Side-chain replacements in a nanobody designed against barrier-to-autointegration factor

The target was barrier-to-autointegration factor: MTTSQKHRDFVGEPMGDKPVRCLAGIGEVLGQKLECRGFDKAYMVLGQFLVLKKDEDLFREWLNDICGANAKQSQDCFECLREWCDAFL

The starting nanobody, numbered sequentially along its chain, was: EVQLVESGGGLVQPGGSLTLSCAASGFTFSIIVEAWYRQAPGKKRELVAYIYNNGNIGYMDSVKGRFTISRDNAKNSVYLQMNSLRAEDTAVYYCAKIVLSSSGSSHDVKAYWGQGTLVTVSS

A model of the two together, with the target as the first chain:
């Protein structure tokens, strides 16, 4: 399995003020849903990942609840954040 | 120097109430999210509630309707109002703050933890 270009782009640098759609697994539809719920920056989704203590099941369940992410999308987002944290935290 | 101090723990009877508070000092950072966790003896630390800088709030299912998280921006403090307490709520409660820290032209994300405050619910 290969990681997407989006994943590689995200984990290669500090996240800054990047919009939530920069996260792997989060496209325009999911990004819009997250933005409507007040999660417009990638660091806010990272905040949830961290408050859930990087637990895969809890994070993916939350992502499904808040924006309807399917199994693939939530897996991609989780792995993207995990790898980013490994590199920068 | 950043310090988080929890207070408000104690012994309370089932059905009782407590208010926990978490005060921060030394912070010059932007808050992303603040949270309360608890750890019962022999169990892993679990998330209880969180509050984002934009007001988004979440609770674990077992405390919904009984616990309320809130924030006082002027005091840089976060609170957990615990009502209708039960024996299973007995734990050490920890606050955490996840922040954006500035360093030159970049932002780092950092997490800070308090030392914990014991809540015992027993008749």
């Amino acid at each position: 399995m290969t990681t997407s270009q989006k994943h590689r782009d995200f984990v290669g640098e500090p996240m800054g003020d990047k919009p939530v759609r920069c996260l792997a697994g989060i496209g325009e539809v999911l990004g819009q849903k997250l933005e409507c719920r007040g999660f417009d920056k990638a660091y806010m989704v990272l905040g949830q990942f961290l408050v859930l203590k990087k637990d895969e099941d809890l994070f993916r369940e939350w992502l499904n609840d808040i924006c309807g992410a399917n199994a693939k999308q939530s897996q991609d987002c989780f792995e993207c954040l995990r790898e980013w944290c490994d590199a920068f935290l | 120097e950043v310090q988080l101090v929890e207070s408000g723990g104690g012994l309370v009877q089932p059905g009782g109430s407590l208010t926990l508070s978490c005060a921060a000092s030394g912070f010059t950072f932007s808050i992303i999210v603040e949270a309360w966790y608890r750890q019962a003896p022999g169990k892993k630390r679990e998330l209880v509630a969180y509050i984002y800088n934009n007001g988004n709030i979440g609770y674990m299912d077992s405390v919904k309707g009984r616990f309320t998280i809130s924030r006082d921006n002027a005091k840089n403090s976060v609170y957990l109002q615990m009502n209708s307490l039960r024996a299973e709520d007995t734990a050490v409660y920890y606050c955490a703050k996840i922040v954006l820290s500035s360093s030159g032209s970049s932002h780092d994300v950092k997490a800070y933890w308090g030392q914990g405050t014991l809540v015992t619910v027993s008749s």

The structures and effects described here were computed rather than measured, and remain plausible but untested predictions.

The starting design served as the first template, and against it N54Y/L100I was a far poorer predicted binder. Binder N54 had hydrogen-bonded to the backbone of target G38 and touched target M44, while binder L100 had rested on target Y43. The mutant could not be placed reliably, and neither replacement could be blamed individually.

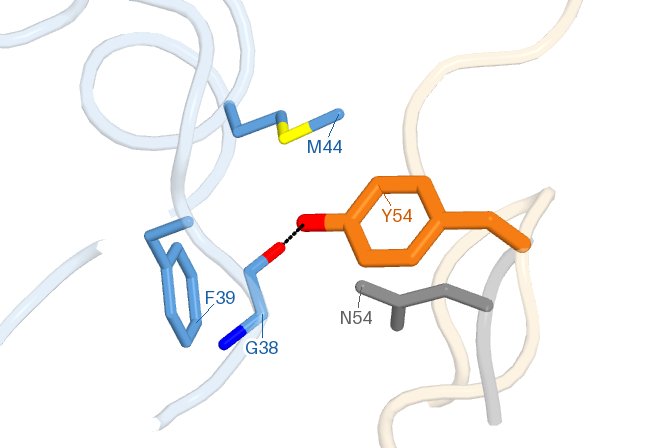
N54Y is shown with the old side chain in gray, the new one in orange, and target G38, F39 and M44 in blue. Only one of the repeated predictions is pictured each time, with dashes for its possible hydrogen bonds; only those that persist from model to model count as bonds in the text.

With N54G, predicted affinity fell. Glycine kept neither the hydrogen bond to target G38 nor the contact with target M44, and a new contact between binder H107 and target G16 did not compensate. The asparagine probably helped to anchor CDR2.

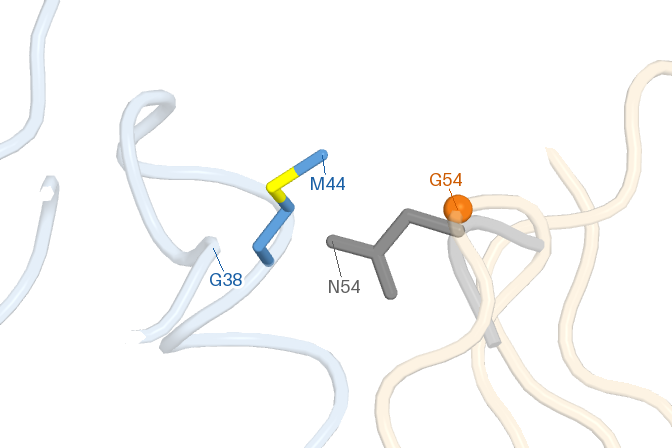
N54G is shown beside target G38 and M44.

Y50V was predicted to be severely damaging. The CDR2 tyrosine had lain against target Q48, and with valine no dependable binding mode emerged. A short, branched side chain presumably could not replace the reach and broad face of the ring.

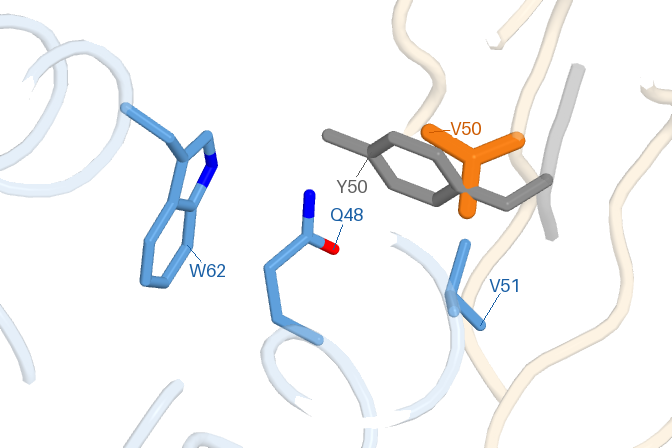
Y50V is shown with target Q48, V51 and W62.

Predicted affinity rose with I98S/L100Y in CDR3, and this mutant became the template. Binder I98 had contacted target L50 and V51, whereas serine sat against the helical target residue G47 and hydrogen-bonded to its backbone. Glycine leaves a helix backbone exposed, which may suit a small polar partner. Binder Y100 kept the contact with target Y43.

The nanobody also shifted: its I32 gained target M44 and G47, and its L47 moved from target V51 to L52. Binder Y37 lost its hydrogen bond to target V51, and binder Y50 left target Q48. This mutant alone could not apportion credit between the replacements.

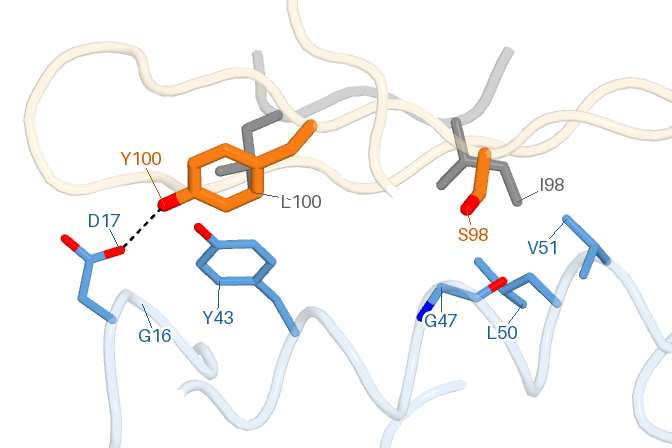
I98S/L100Y is shown with target G16, D17, Y43, G47, L50 and V51.

N54Y on its own was predicted to diminish binding greatly. Tyrosine gave up the hydrogen bond to target G38 and found no lasting partner. Nearby, binder Y50 lost a hydrogen bond to target W62, and binder Y52 lost both its contact with that tryptophan and its bond to the target M44 backbone. The bulky ring seemed to unsettle much of CDR2.

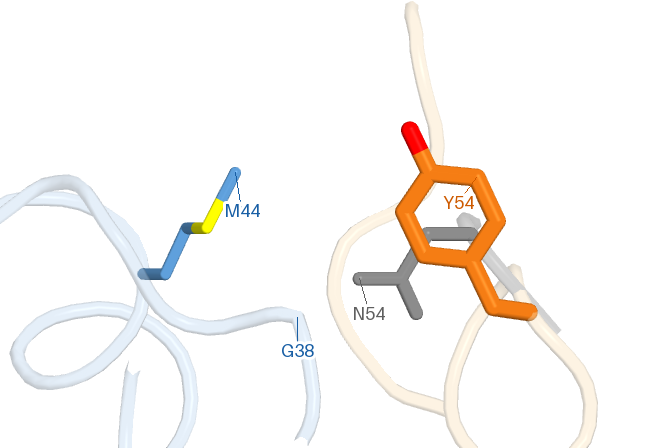
N54Y is shown next to target G38 and M44.

Y52M gave a much poorer predicted binder. The binder's tyrosine had fitted among target F39, M44, Q48 and W62 and hydrogen-bonded to the M44 backbone; methionine retained only F39. Binder N54 and N56 also lost their hold on target G38 and F39, respectively, suggesting that the ring supported its neighbours.

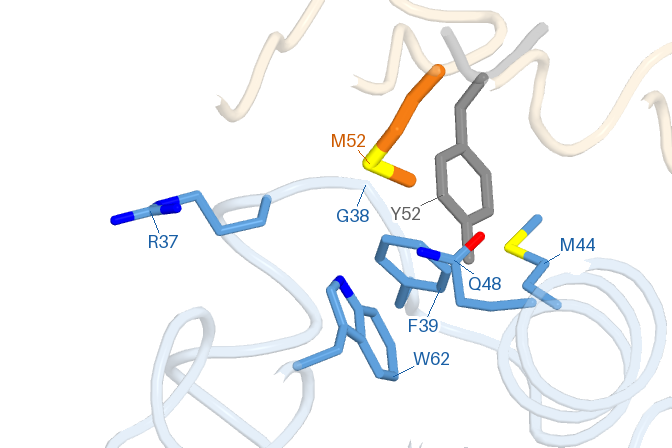
Y52M is shown among target R37, G38, F39, M44, Q48 and W62.

At the same position, Y52L was predicted to be deleterious. Leucine touched target G38 and F39 but no longer reached M44, Q48 or W62. Binder Y50 picked up target F39, but binder N54 and N56 suffered the same losses as with methionine, and binder V33 left target V51. Hydrophobicity apparently could not substitute for a long aromatic side chain able to hydrogen-bond.

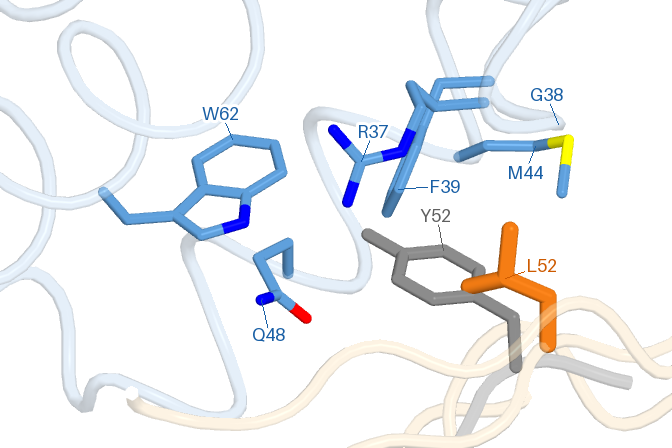
Y52L is shown among target R37, G38, F39, M44, Q48 and W62.

The replacement N56K was predicted to be neutral and was not carried forward. Asparagine had hydrogen-bonded to the target R37 backbone and touched target F39. Lysine lost the bond but lay against both residues, so packing by its long aliphatic stem may have made up the difference.

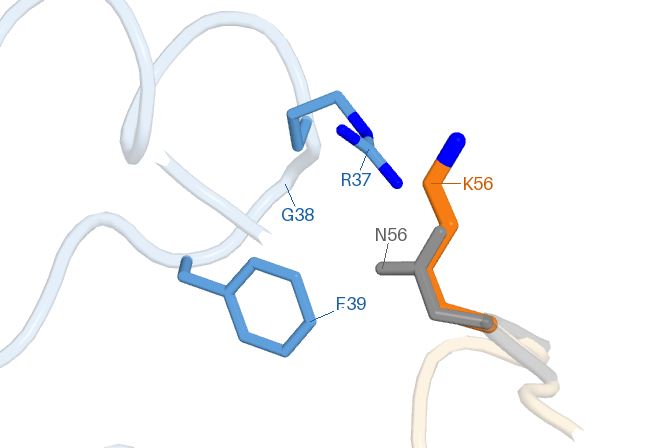
N56K is shown with target R37, G38 and F39.

For Y100A/A111Y, predicted affinity fell. Alanine at binder position 100 no longer reached target Y43, while Y111 kept the contact that A111 had made with target L50. Gains elsewhere, including a hydrogen bond from binder Y37 to target K53, came with losses at binder I32 and Y52. Removal of the ring at 100 was a plausible cause, although the added bulk at 111 could not be excluded.

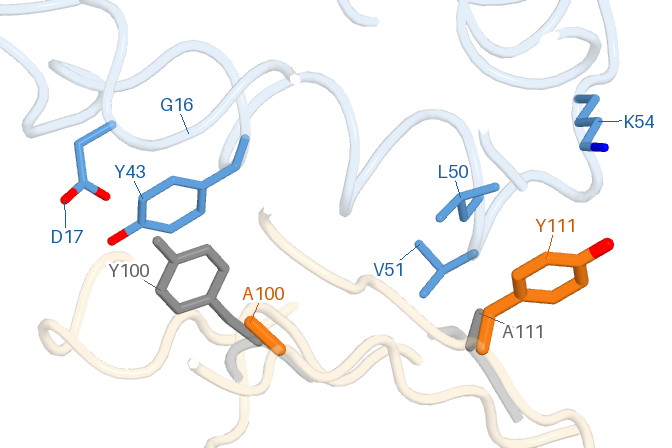
Y100A/A111Y is shown with target G16, D17, Y43, L50, V51 and K54.

Y50R/Y100H was predicted to be highly deleterious. In the template, binder Y50 had both leaned on and hydrogen-bonded to target W62, and binder Y100 had met target Y43. Each replacement offered a more polar partner to an aromatic residue, but no trustworthy complex was obtained and their effects could not be separated.

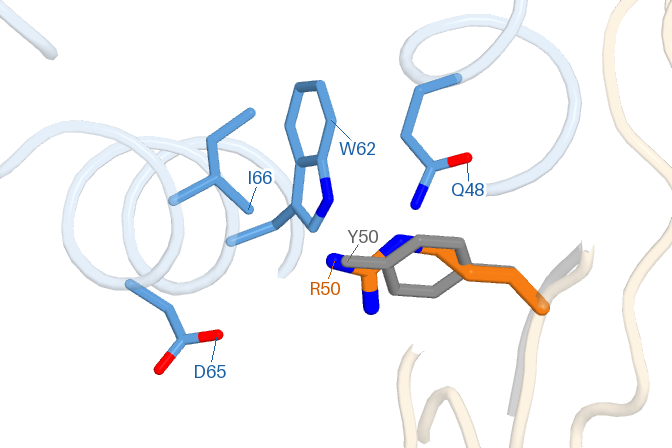
Y50R is overlaid on the template's pose, with target Q48, W62, D65 and I66.

H107G left predicted affinity essentially unchanged, and the template was retained. This CDR3 histidine had only grazed target G16 and D17, and glycine made no persistent contact. The side chain appeared to contribute little.

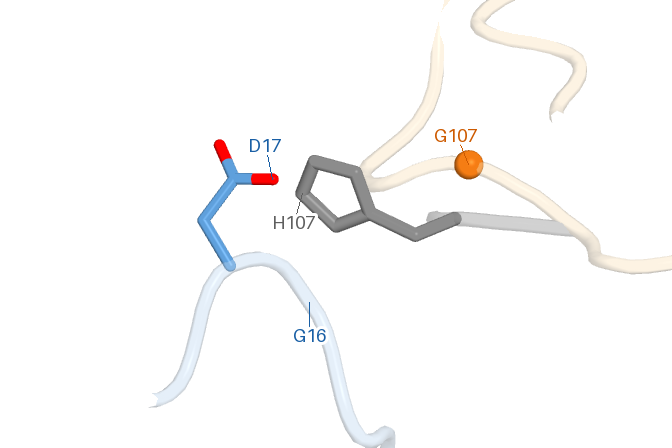
H107G is shown near target G16 and D17.

With S98M, predicted affinity fell steeply. Methionine exchanged the serine's contact and hydrogen bond at target G47 for packing against target L50 and V51, much like the original isoleucine. The nanobody shifted, its Y37 and L47 returning to target V51 and its I32 leaving target M44 and G47. A larger side chain here probably prevented a close approach to the helix.

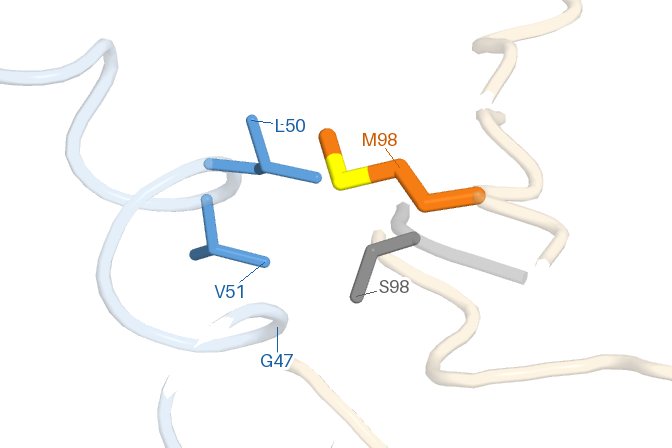
S98M is shown with target G47, L50 and V51.

Y100F was predicted to boost binding, and it was incorporated into the template. Phenylalanine lay against target Y43 as tyrosine had, so the hydroxyl seemed dispensable. The contacts did not explain the gain, since the only changes were losses: binder I32 left target M44 and G47, and binder Y52 left target W62.

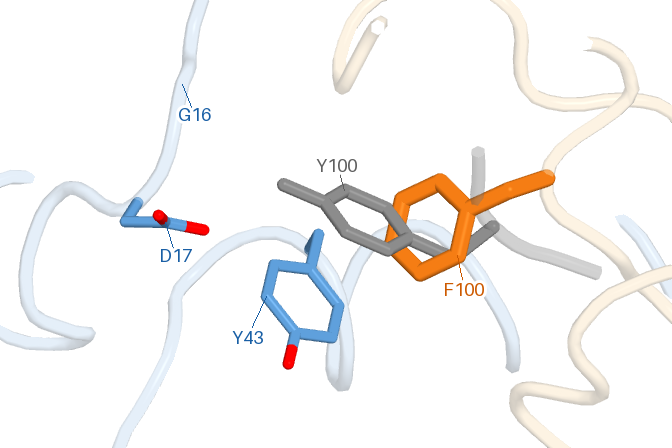
Y100F is shown with target G16, D17 and Y43.

The double mutant F100L/A111M was a far poorer predicted binder. Binder L100 still touched target Y43, and M111 still touched target L50, but the surroundings changed. Binder Y37 gained target V51 and K53, while the salt bridge from binder K44 to target D57 disappeared, as did packing of binder L47 and Y50 against target L52 and W62, respectively. Either the missing ring or crowding at 111 could have been responsible.

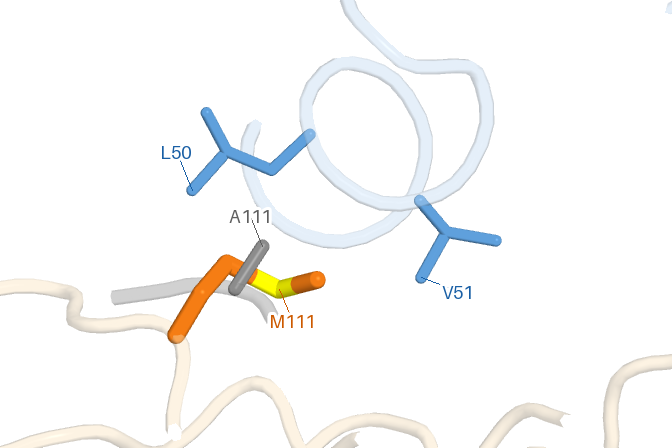
A111M is shown beside target L50 and V51.

Made alone, Y50R was predicted to diminish binding drastically. It removed the tyrosine that had packed against and hydrogen-bonded to target W62, and the mutant had no credible placement. Arginine can also form hydrogen bonds, so this result, together with that for valine, suggested a need for an uncharged aromatic ring.

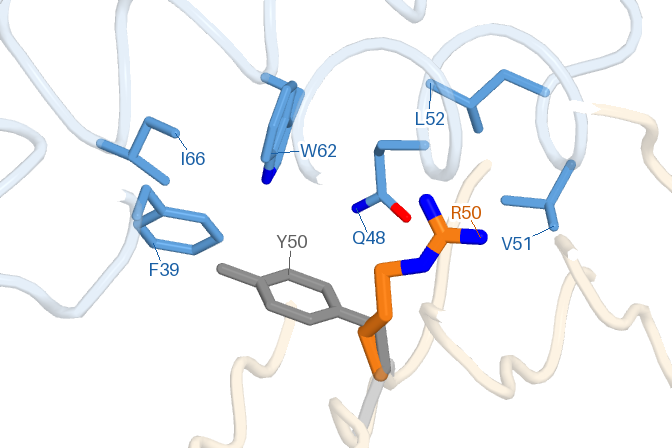
Y50R is overlaid on the template's pose, with target F39, Q48, V51, L52, W62 and I66.

S98D was predicted to be very damaging. The serine had been hydrogen-bonded to the target G47 backbone, and with aspartate the complex could not be modelled with confidence. Although fairly small, aspartate would probably bury a charge there, and it has no hydroxyl to donate a hydrogen bond.

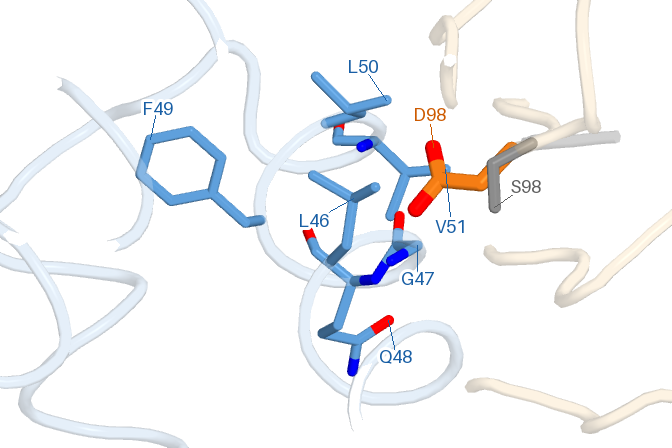
S98D is overlaid on the template's pose, with target L46, G47, Q48, F49, L50 and V51.

The reversion S98I caused a large fall in predicted affinity. Isoleucine returned to target L50 and V51 at the expense of the bond to G47. Also lost were the salt bridge of binder K44, the contact of binder L47 with target L52, and the hydrogen bond of binder Y50 to target W62. This mutant isolated the value of serine, at least alongside binder F100.

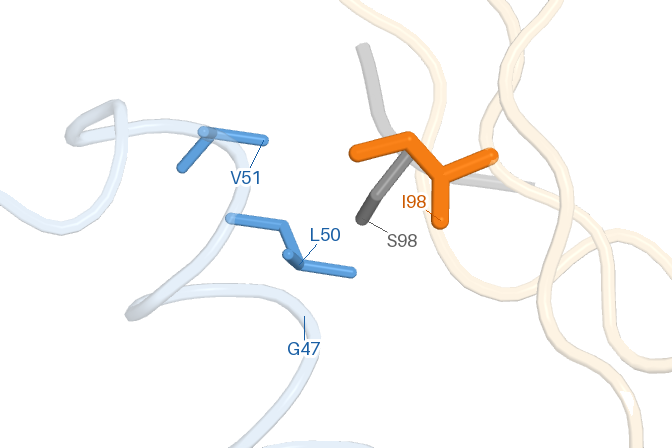
S98I is shown with target G47, L50 and V51.

N56I was predicted to be advantageous and was kept. Isoleucine gave up the hydrogen bond to the target R37 backbone, retained target F39 and added target G38. Since lysine had also dispensed with that bond at no evident cost, nonpolar packing against this target loop seemed the more useful interaction.

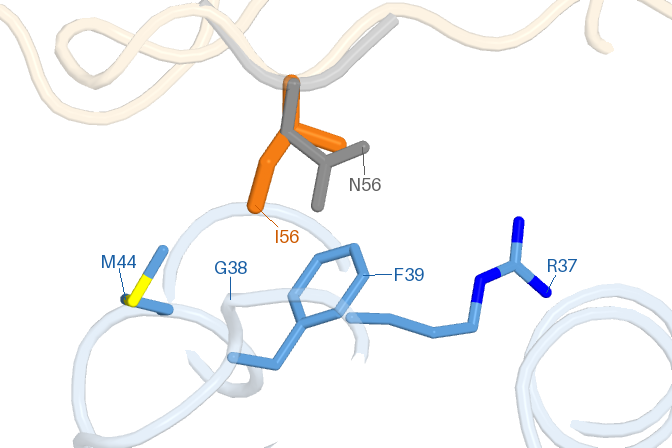
N56I is shown with target R37, G38, F39 and M44.

The best design overall carried N56I/I98S/L100F and was a far better predicted binder than the starting nanobody: EVQLVESGGGLVQPGGSLTLSCAASGFTFSIIVEAWYRQAPGKKRELVAYIYNNGIIGYMDSVKGRFTISRDNAKNSVYLQMNSLRAEDTAVYYCAKSVFSSSGSSHDVKAYWGQGTLVTVSS

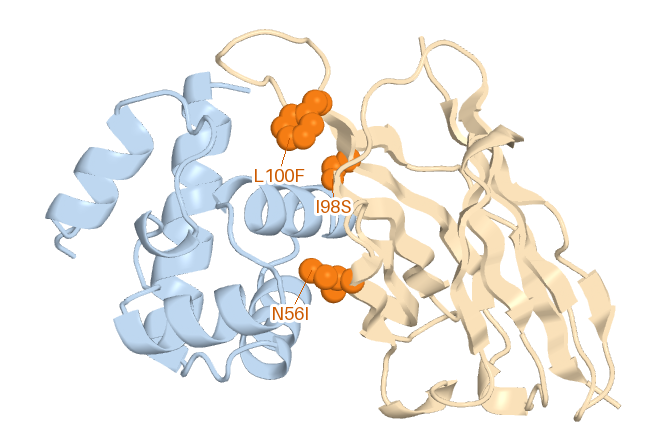
The final complex is shown with the target in pale blue, the binder in pale orange, and side chains that differ from the start as orange spheres.

Taken together, the predictions favored a binder that fitted closely along the target helix bearing Y43 to L52 while covering target F39 and W62. In CDR3, they favored a small, uncharged hydrogen-bonding residue, S98, against target G47, and a nonpolar aromatic ring, F100, against target Y43. In CDR2, they favored tyrosine at 50 for target W62, tyrosine at 52 for target F39 and M44, asparagine at 54 for the target G38 backbone, and a hydrophobic isoleucine at 56 for target G38 and F39. The modelled interface also included framework salt bridges from binder K44 and R45 to target D57 and D55, and hydrogen bonds from binder W113 to the backbone of target L50 and V51, although these binder positions were never varied.

The predictions argued against bulk or negative charge at binder position 98, against aliphatic or charged substitutes for Y50, against aliphatic ones for Y52, and against glycine or tyrosine at 54. Removing the ring at 100 while enlarging A111 was also disfavored, though those changes were only examined together.